The site on MBT domain-containing protein 1-like, from the Clupeocephala fishes, poses a problem of mixed chemistry. Aromatic and aliphatic side chains lie beside charged groups and exposed backbone, so a partner must cover nonpolar surface while compensating any polar groups it takes out of water.

Target sequence: YSNLPFRWFEYLKESKSLAAPVNLFNKEVPNHRFCPGMKLEAVDLMEPRLVCVATVTRIVHRLLRIHFDGWEDEYDQWVDCESPDLYPVGWCQLTGYQLQPPAVTAGSRELQSASKQRKKSQQYKGQKK

Starting binder, an 88-residue miniprotein: QSFKKQLKEAKKLLKILEKSGKLSEFRVEIFERFLRNAERRINNGFDPEDFDFFSSSSGSDDEEREYYRQLMIAMLRKFIRIFYRKLQ

Predicted starting complex, target first:
Amino acid sequence: YSNLPFRWFEYLKESKSLAAPVNLFNKEVPNHRFCPGMKLEAVDLMEPRLVCVATVTRIVHRLLRIHFDGWEDEYDQWVDCESPDLYPVGWCQLTGYQLQPPAVTAGSRELQSASKQRKKSQQYKGQKK
Amino acid sequence: QSFKKQLKEAKKLLKILEKSGKLSEFRVEIFERFLRNAERRINNGFDPEDFDFFSSSSGSDDEEREYYRQLMIAMLRKFIRIFYRKLQ
Repeated sequence: YSNLPFRWFEYLKESKSLAAPVNLFNKEVPNHRFCPGMKLEAVDLMEPRLVCVATVTRIVHRLLRIHFDGWEDEYDQWVDCESPDLYPVGWCQLTGYQLQPPAVTAGSRELQSASKQRKKSQQYKGQKK
Repeated sequence: QSFKKQLKEAKKLLKILEKSGKLSEFRVEIFERFLRNAERRINNGFDPEDFDFFSSSSGSDDEEREYYRQLMIAMLRKFIRIFYRKLQ
């Protein structure tokens, strides 16, 4: 089929598969009112115990591109506008949960170093052998 | 009042969802933390001491406290809607 126009029903027959029923799809796009530039607190789906300062940077219908402030764009994540992993500014303060602040310049390297510093936090001043 | 009734409803719904396994352990912890803090704040009349660490500065404290009050009300309402949708 790589040499022919793609045809759904032939593909379904060849793969012995069923199309998802049409009534499972919500065609209505919510008027969610998110806009690029808006700040929020977002769960980092790669490290989901972390809630981070974040910015909405792109919107495609109901999907939001979430950028973690100070981190490289490769760490951005796409989430639904109704995702339970998005929280308003002030959520961590309200709940007592720790908020991860924006990364500083050269942030990924410094954050790795800060993590290593927590592990390497040795207070032992050499005693004599 | 309406907030206290919603808080009780949300706590009941969360227990049902937790027992059904429809929420991950992380999400249960987050929702429980919110509900517990909201109940404590309501019982204490939105205890300002919970925010004195961050809001002890001058005139902006009242605006910040109102922001967090509205935030708590909005999030409780949103969680109840999410919980009902998950039970469907």

The binder's second and third helices meet a short target helix bearing W91, L94 and T95, along with loops bearing P48, D85, Y87 and Y97. All structures and changes in binding described here come from computation, and none has been checked by experiment. Each design makes substitutions in the template, the best binder sequence up to that point.

## Design 1

F54Y+Y67F+Y68H underperforms the starting template in silico. In the third helix, Y67 hydrogen-bonds to the backbone of target V89, and Y68 to target Q93; loop residue F54 has no lasting contact. The variant has no reliable placement on the target. Losing the tyrosine hydroxyls may matter, but the substitutions cannot be judged separately.

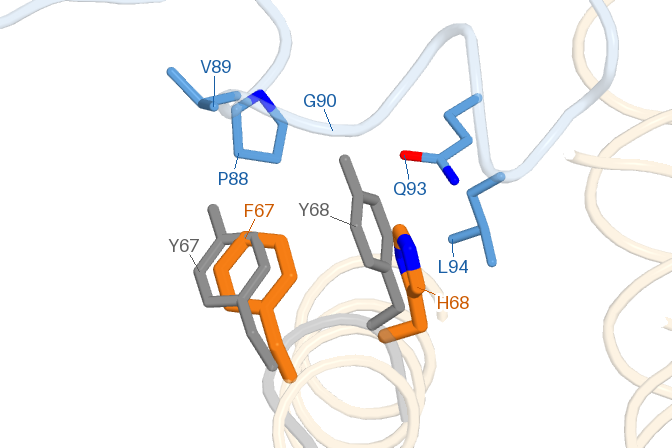
Y68H and Y67F near target V89, G90, Q93 and L94, with old side chains gray, new ones orange and target residues blue. Dashes in these pictures mark polar contacts in a single prediction; a bond that most other predictions lack is treated as absent in the text.

## Design 2

R27H+F79Y is expected to be a weaker binder. R27, in the second helix, forms a salt bridge with target D85, while F79, in the third, lies against target Y87 and W91. Histidine is shorter than arginine and mostly neutral, so it may miss the carboxylate, though the modelled complex is too uncertain to tell.

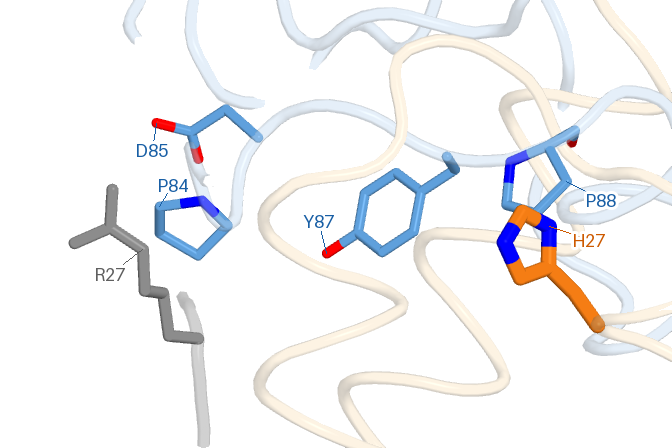
R27H near target P84, D85 and Y87, with the variant overlaid on the earlier design's pose.

## Design 3

With F34Y+L71R, the binder underperforms in silico. F34 and L71 approach target L94 from different helices, F34 also touching target W91. No dependable binding mode emerges. Adding a hydroxyl and a charge to this nonpolar patch plausibly carries a desolvation cost.

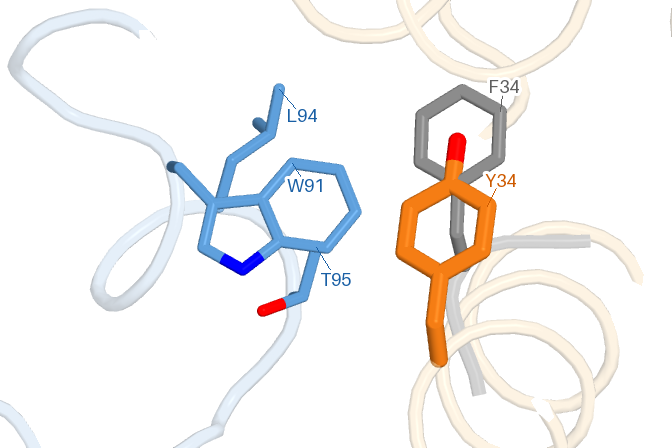
F34Y beside target W91, L94 and T95.

## Design 4

F26W+R27I+E64R is also expected to bind more weakly. F26 sits against target V43, P48, R49 and Y97, whereas E64 only grazes target Q93. The new arrangement is unresolved: tryptophan may crowd its neighbours, and isoleucine cannot reproduce R27's salt bridge.

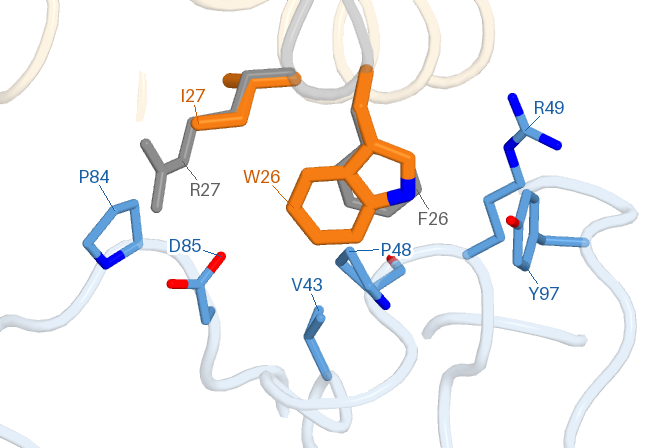
F26W and R27I near target P48, R49, D85 and Y97, with the variant overlaid on the earlier design's pose.

## Design 5

I82V outperforms the template in silico and replaces it. Neither side chain at this third-helix position holds a steady contact with the target, and binder F26 loses its contacts with target P48 and R49. These changes do not explain the gain.

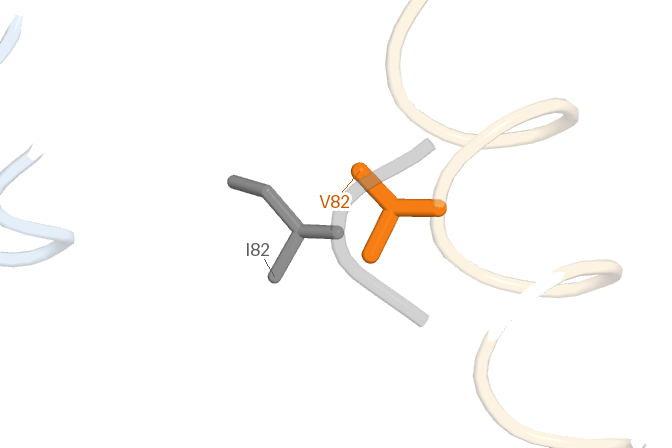
I82V, with no target residue near enough to draw.

## Design 6

K5E leaves predicted binding about the same and is not retained. Neither lysine nor glutamate engages the target from this first-helix position, which probably explains why reversing the charge matters so little.

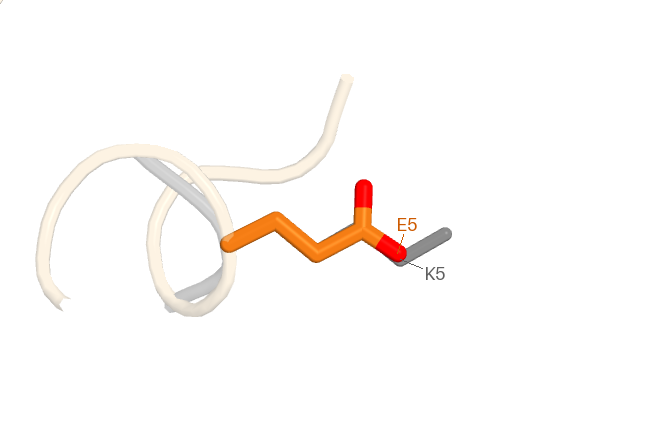
K5E, with no target residue within drawing range.

## Design 7

R27K+I30F underperforms in silico. In the current template, R27 supplements its salt bridge with hydrogen bonds to target Y87 and the P84 backbone, while I30 touches target W91 and Y97. The variant's position is uncertain. Lysine keeps the charge but lacks arginine's spread of donors, and phenylalanine may fit poorly; either could be responsible.

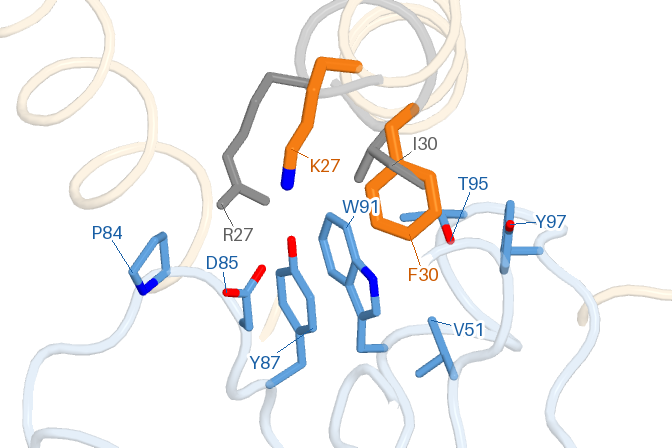
I30F and R27K near target D85, Y87, W91 and Y97.

## Design 8

A weaker binder is expected from R27L+Y67F. Leucine gives up R27's polar bonds around target D85, and phenylalanine lacks the hydroxyl available to the target's V89 backbone. No convincing complex is modelled. Every replacement of R27 has fared worse, suggesting that arginine matters, although each came with other substitutions.

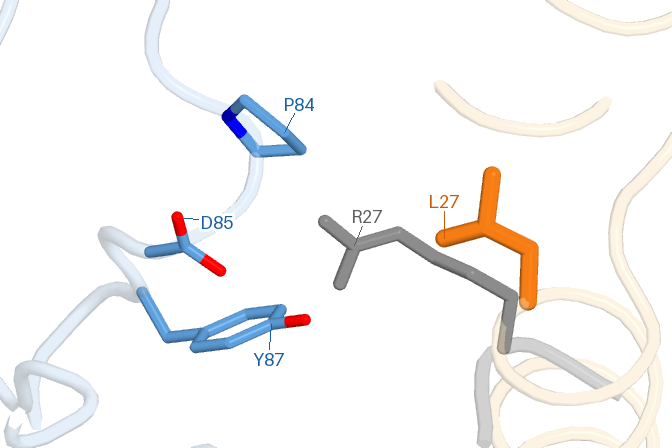
R27L beside target P84, D85 and Y87.

## Design 9

F79M performs about as well as the template in silico and is set aside. Methionine only brushes target W91, where phenylalanine rested against it. Meanwhile binder F31 reaches W91, and F26 gains target V43 and R49, perhaps compensating for the missing ring.

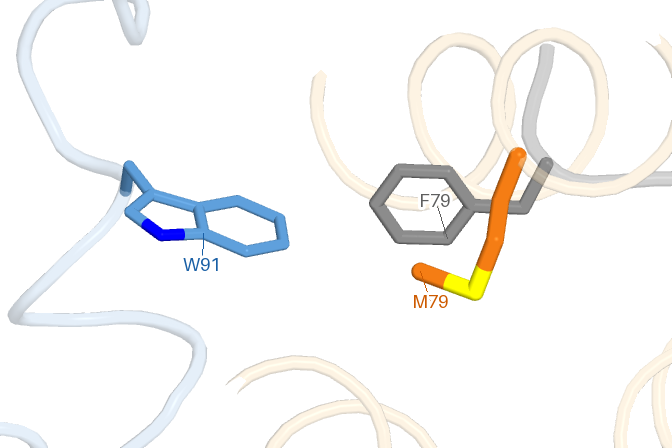
F79M beside target W91.

## Design 10

M75N is expected to be a far weaker binder. From the third helix, M75 lies against target P88 and W91; with asparagine, no credible pose remains. A short polar amide is probably a poor replacement for a long, flexible side chain that can follow these rings.

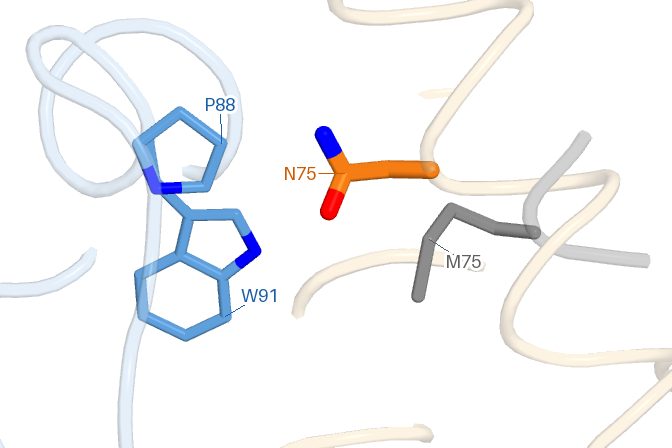
M75N near target P88 and W91.

## Design 11

F26D+I30R+R33Y outperforms the template in silico by a wide margin, and all three substitutions in the second helix are carried forward.

Where I30 touched only target W91 and Y97, R30 also reaches V43 and Y87. It forms a salt bridge with target D85 and hydrogen-bonds to Y87 and the P48 backbone. Arginine suits such a mixed environment, since its hydrocarbon stem and flat guanidinium can lie against aromatic rings while donating hydrogen bonds.

D26 contacts target P48, where F26 had touched Y97. Y33 gives up R33's hydrogen bond to the target's G96 backbone but covers T95, G96 and Y97. Elsewhere, binder E29 and R41 gain contacts while Y68 and L71 lose some. R30 offers the most persuasive explanation, but its contribution is not isolated.

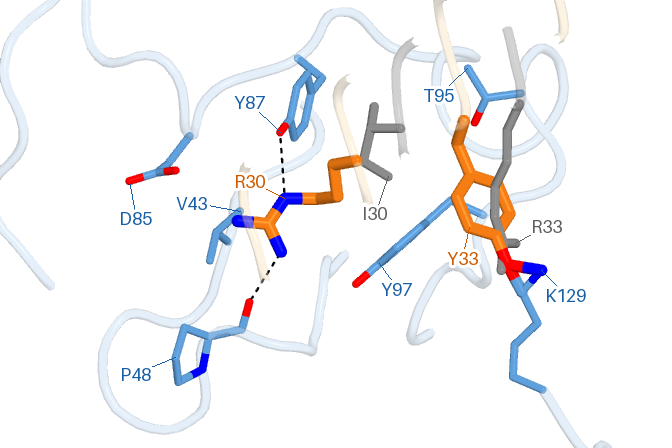
I30R and R33Y near target V43, P48, D85, Y87, T95 and Y97.

## Design 12

R30A+F31L underperforms severely in silico. Alanine can supply neither R30's reach across the target's aromatic rings nor its polar bonds, and the complex becomes ill-defined. F31 merely grazes target P84, so R30A is the likelier cause, although F31L could disturb the binder's own packing.

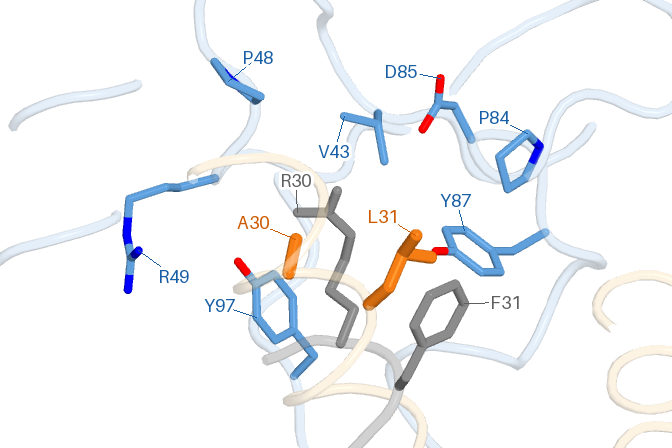
R30A and F31L near target P48, P84, D85, Y87 and Y97.

## Design 13

Y33A+D50V+M75T is expected to be a much weaker binder. A33 loses the tyrosine's hold on target T95, G96 and Y97. T75 only skims target W91, whereas methionine spanned Y87, P88 and W91, and binder F34 and L71 also lose W91. Loop position 50 stays out of contact, so the two shortened interface side chains probably account for the decline.

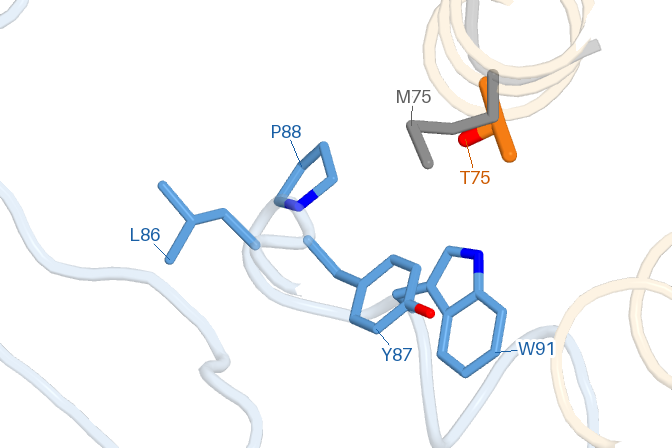
M75T near target Y87, P88 and W91.

## Design 14

N37A+L71I is expected to be a stronger binder and becomes the template. A37 still touches target T95, but gives up asparagine's contact with L94 and its hydrogen bond to that residue's backbone. I71 keeps target P88 and exchanges W91 for G90 and L94. Alanine's helix preference or isoleucine's fit could outweigh the lost bond; the pair does not distinguish them.

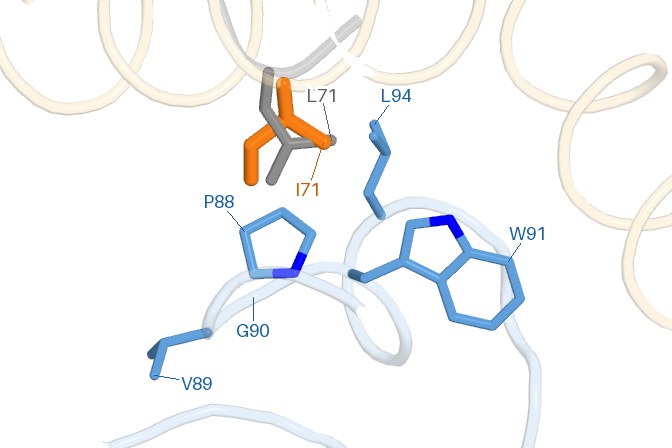
L71I near target P88, G90, W91 and L94.

## Design 15

F34H falls far short of the template in silico. Phenylalanine rests on target W91 and T95, whereas histidine contacts Y87, W91 and Y97, hydrogen-bonding to Y87 and W91. Binder F46 and F51 now reach target L94, while D26 and R27 lose contact with target P48 and P84, respectively. The new hydrogen bonds apparently do not repay the burial of a polar ring and the accompanying rearrangement.

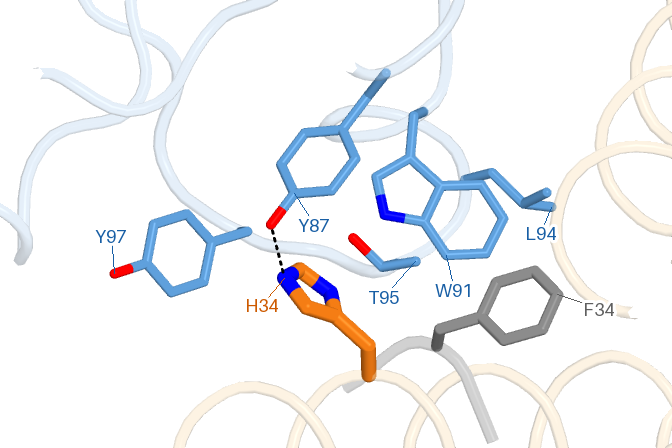
F34H among target Y87, W91, L94, T95 and Y97.

## Design 16

Y68I is expected to bind about as well as the template and is not adopted. Y68 covers target G90, Q93 and L94 and hydrogen-bonds to Q93, while isoleucine makes only glancing contact with L94. Binder M72 loses L94, but D26 gains target R49 and R30 adds a hydrogen bond to target Y97. The tyrosine seems dispensable here, possibly through this compensation.

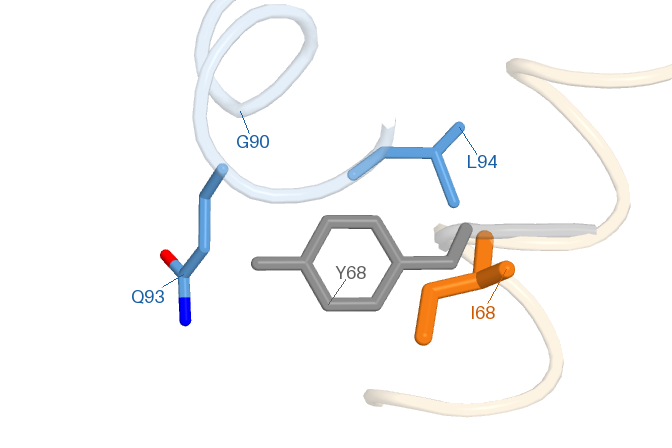
Y68I near target G90, Q93 and L94.

## Recognition of the site

The best overall is design 14, which combines F26D+I30R+R33Y+N37A+L71I+I82V and is expected to be a far stronger binder than the starting sequence.

Final sequence: QSFKKQLKEAKKLLKILEKSGKLSEDRVERFEYFLRAAERRINNGFDPEDFDFFSSSSGSDDEEREYYRQIMIAMLRKFIRVFYRKLQ

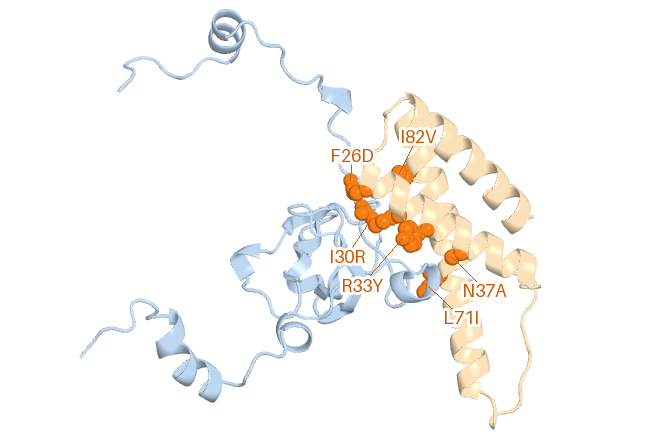
The final complex, with the target pale blue, the binder pale orange and side chains that differ from the start as orange spheres.

The predictions favor a nonpolar center on the target's Y87, P88, W91 and L94. Single substitutions give the clearest support to binder F34 and M75, where polar replacements are very costly. I71 extends this surface, and Y33 and A37 cover target T95, though all three are supported only in combination.

Alongside that center, the models favor arginine at binder positions 27 and 30 to meet target D85, with R30 also engaging the aromatic rings and P48 backbone. Y67 supplies a hydrogen bond to the target's V89 backbone, and E29 and R85 form salt bridges with target R49 and E82, although none is tested alone. D26 lies near the like-charged target D85 and need not itself be beneficial.

Positions 5, 68 and 79 tolerate the single substitutions tried. What the predictions discourage is adding polarity to the nonpolar center, shortening the side chains that cover the target's rings, or removing the arginines that face D85.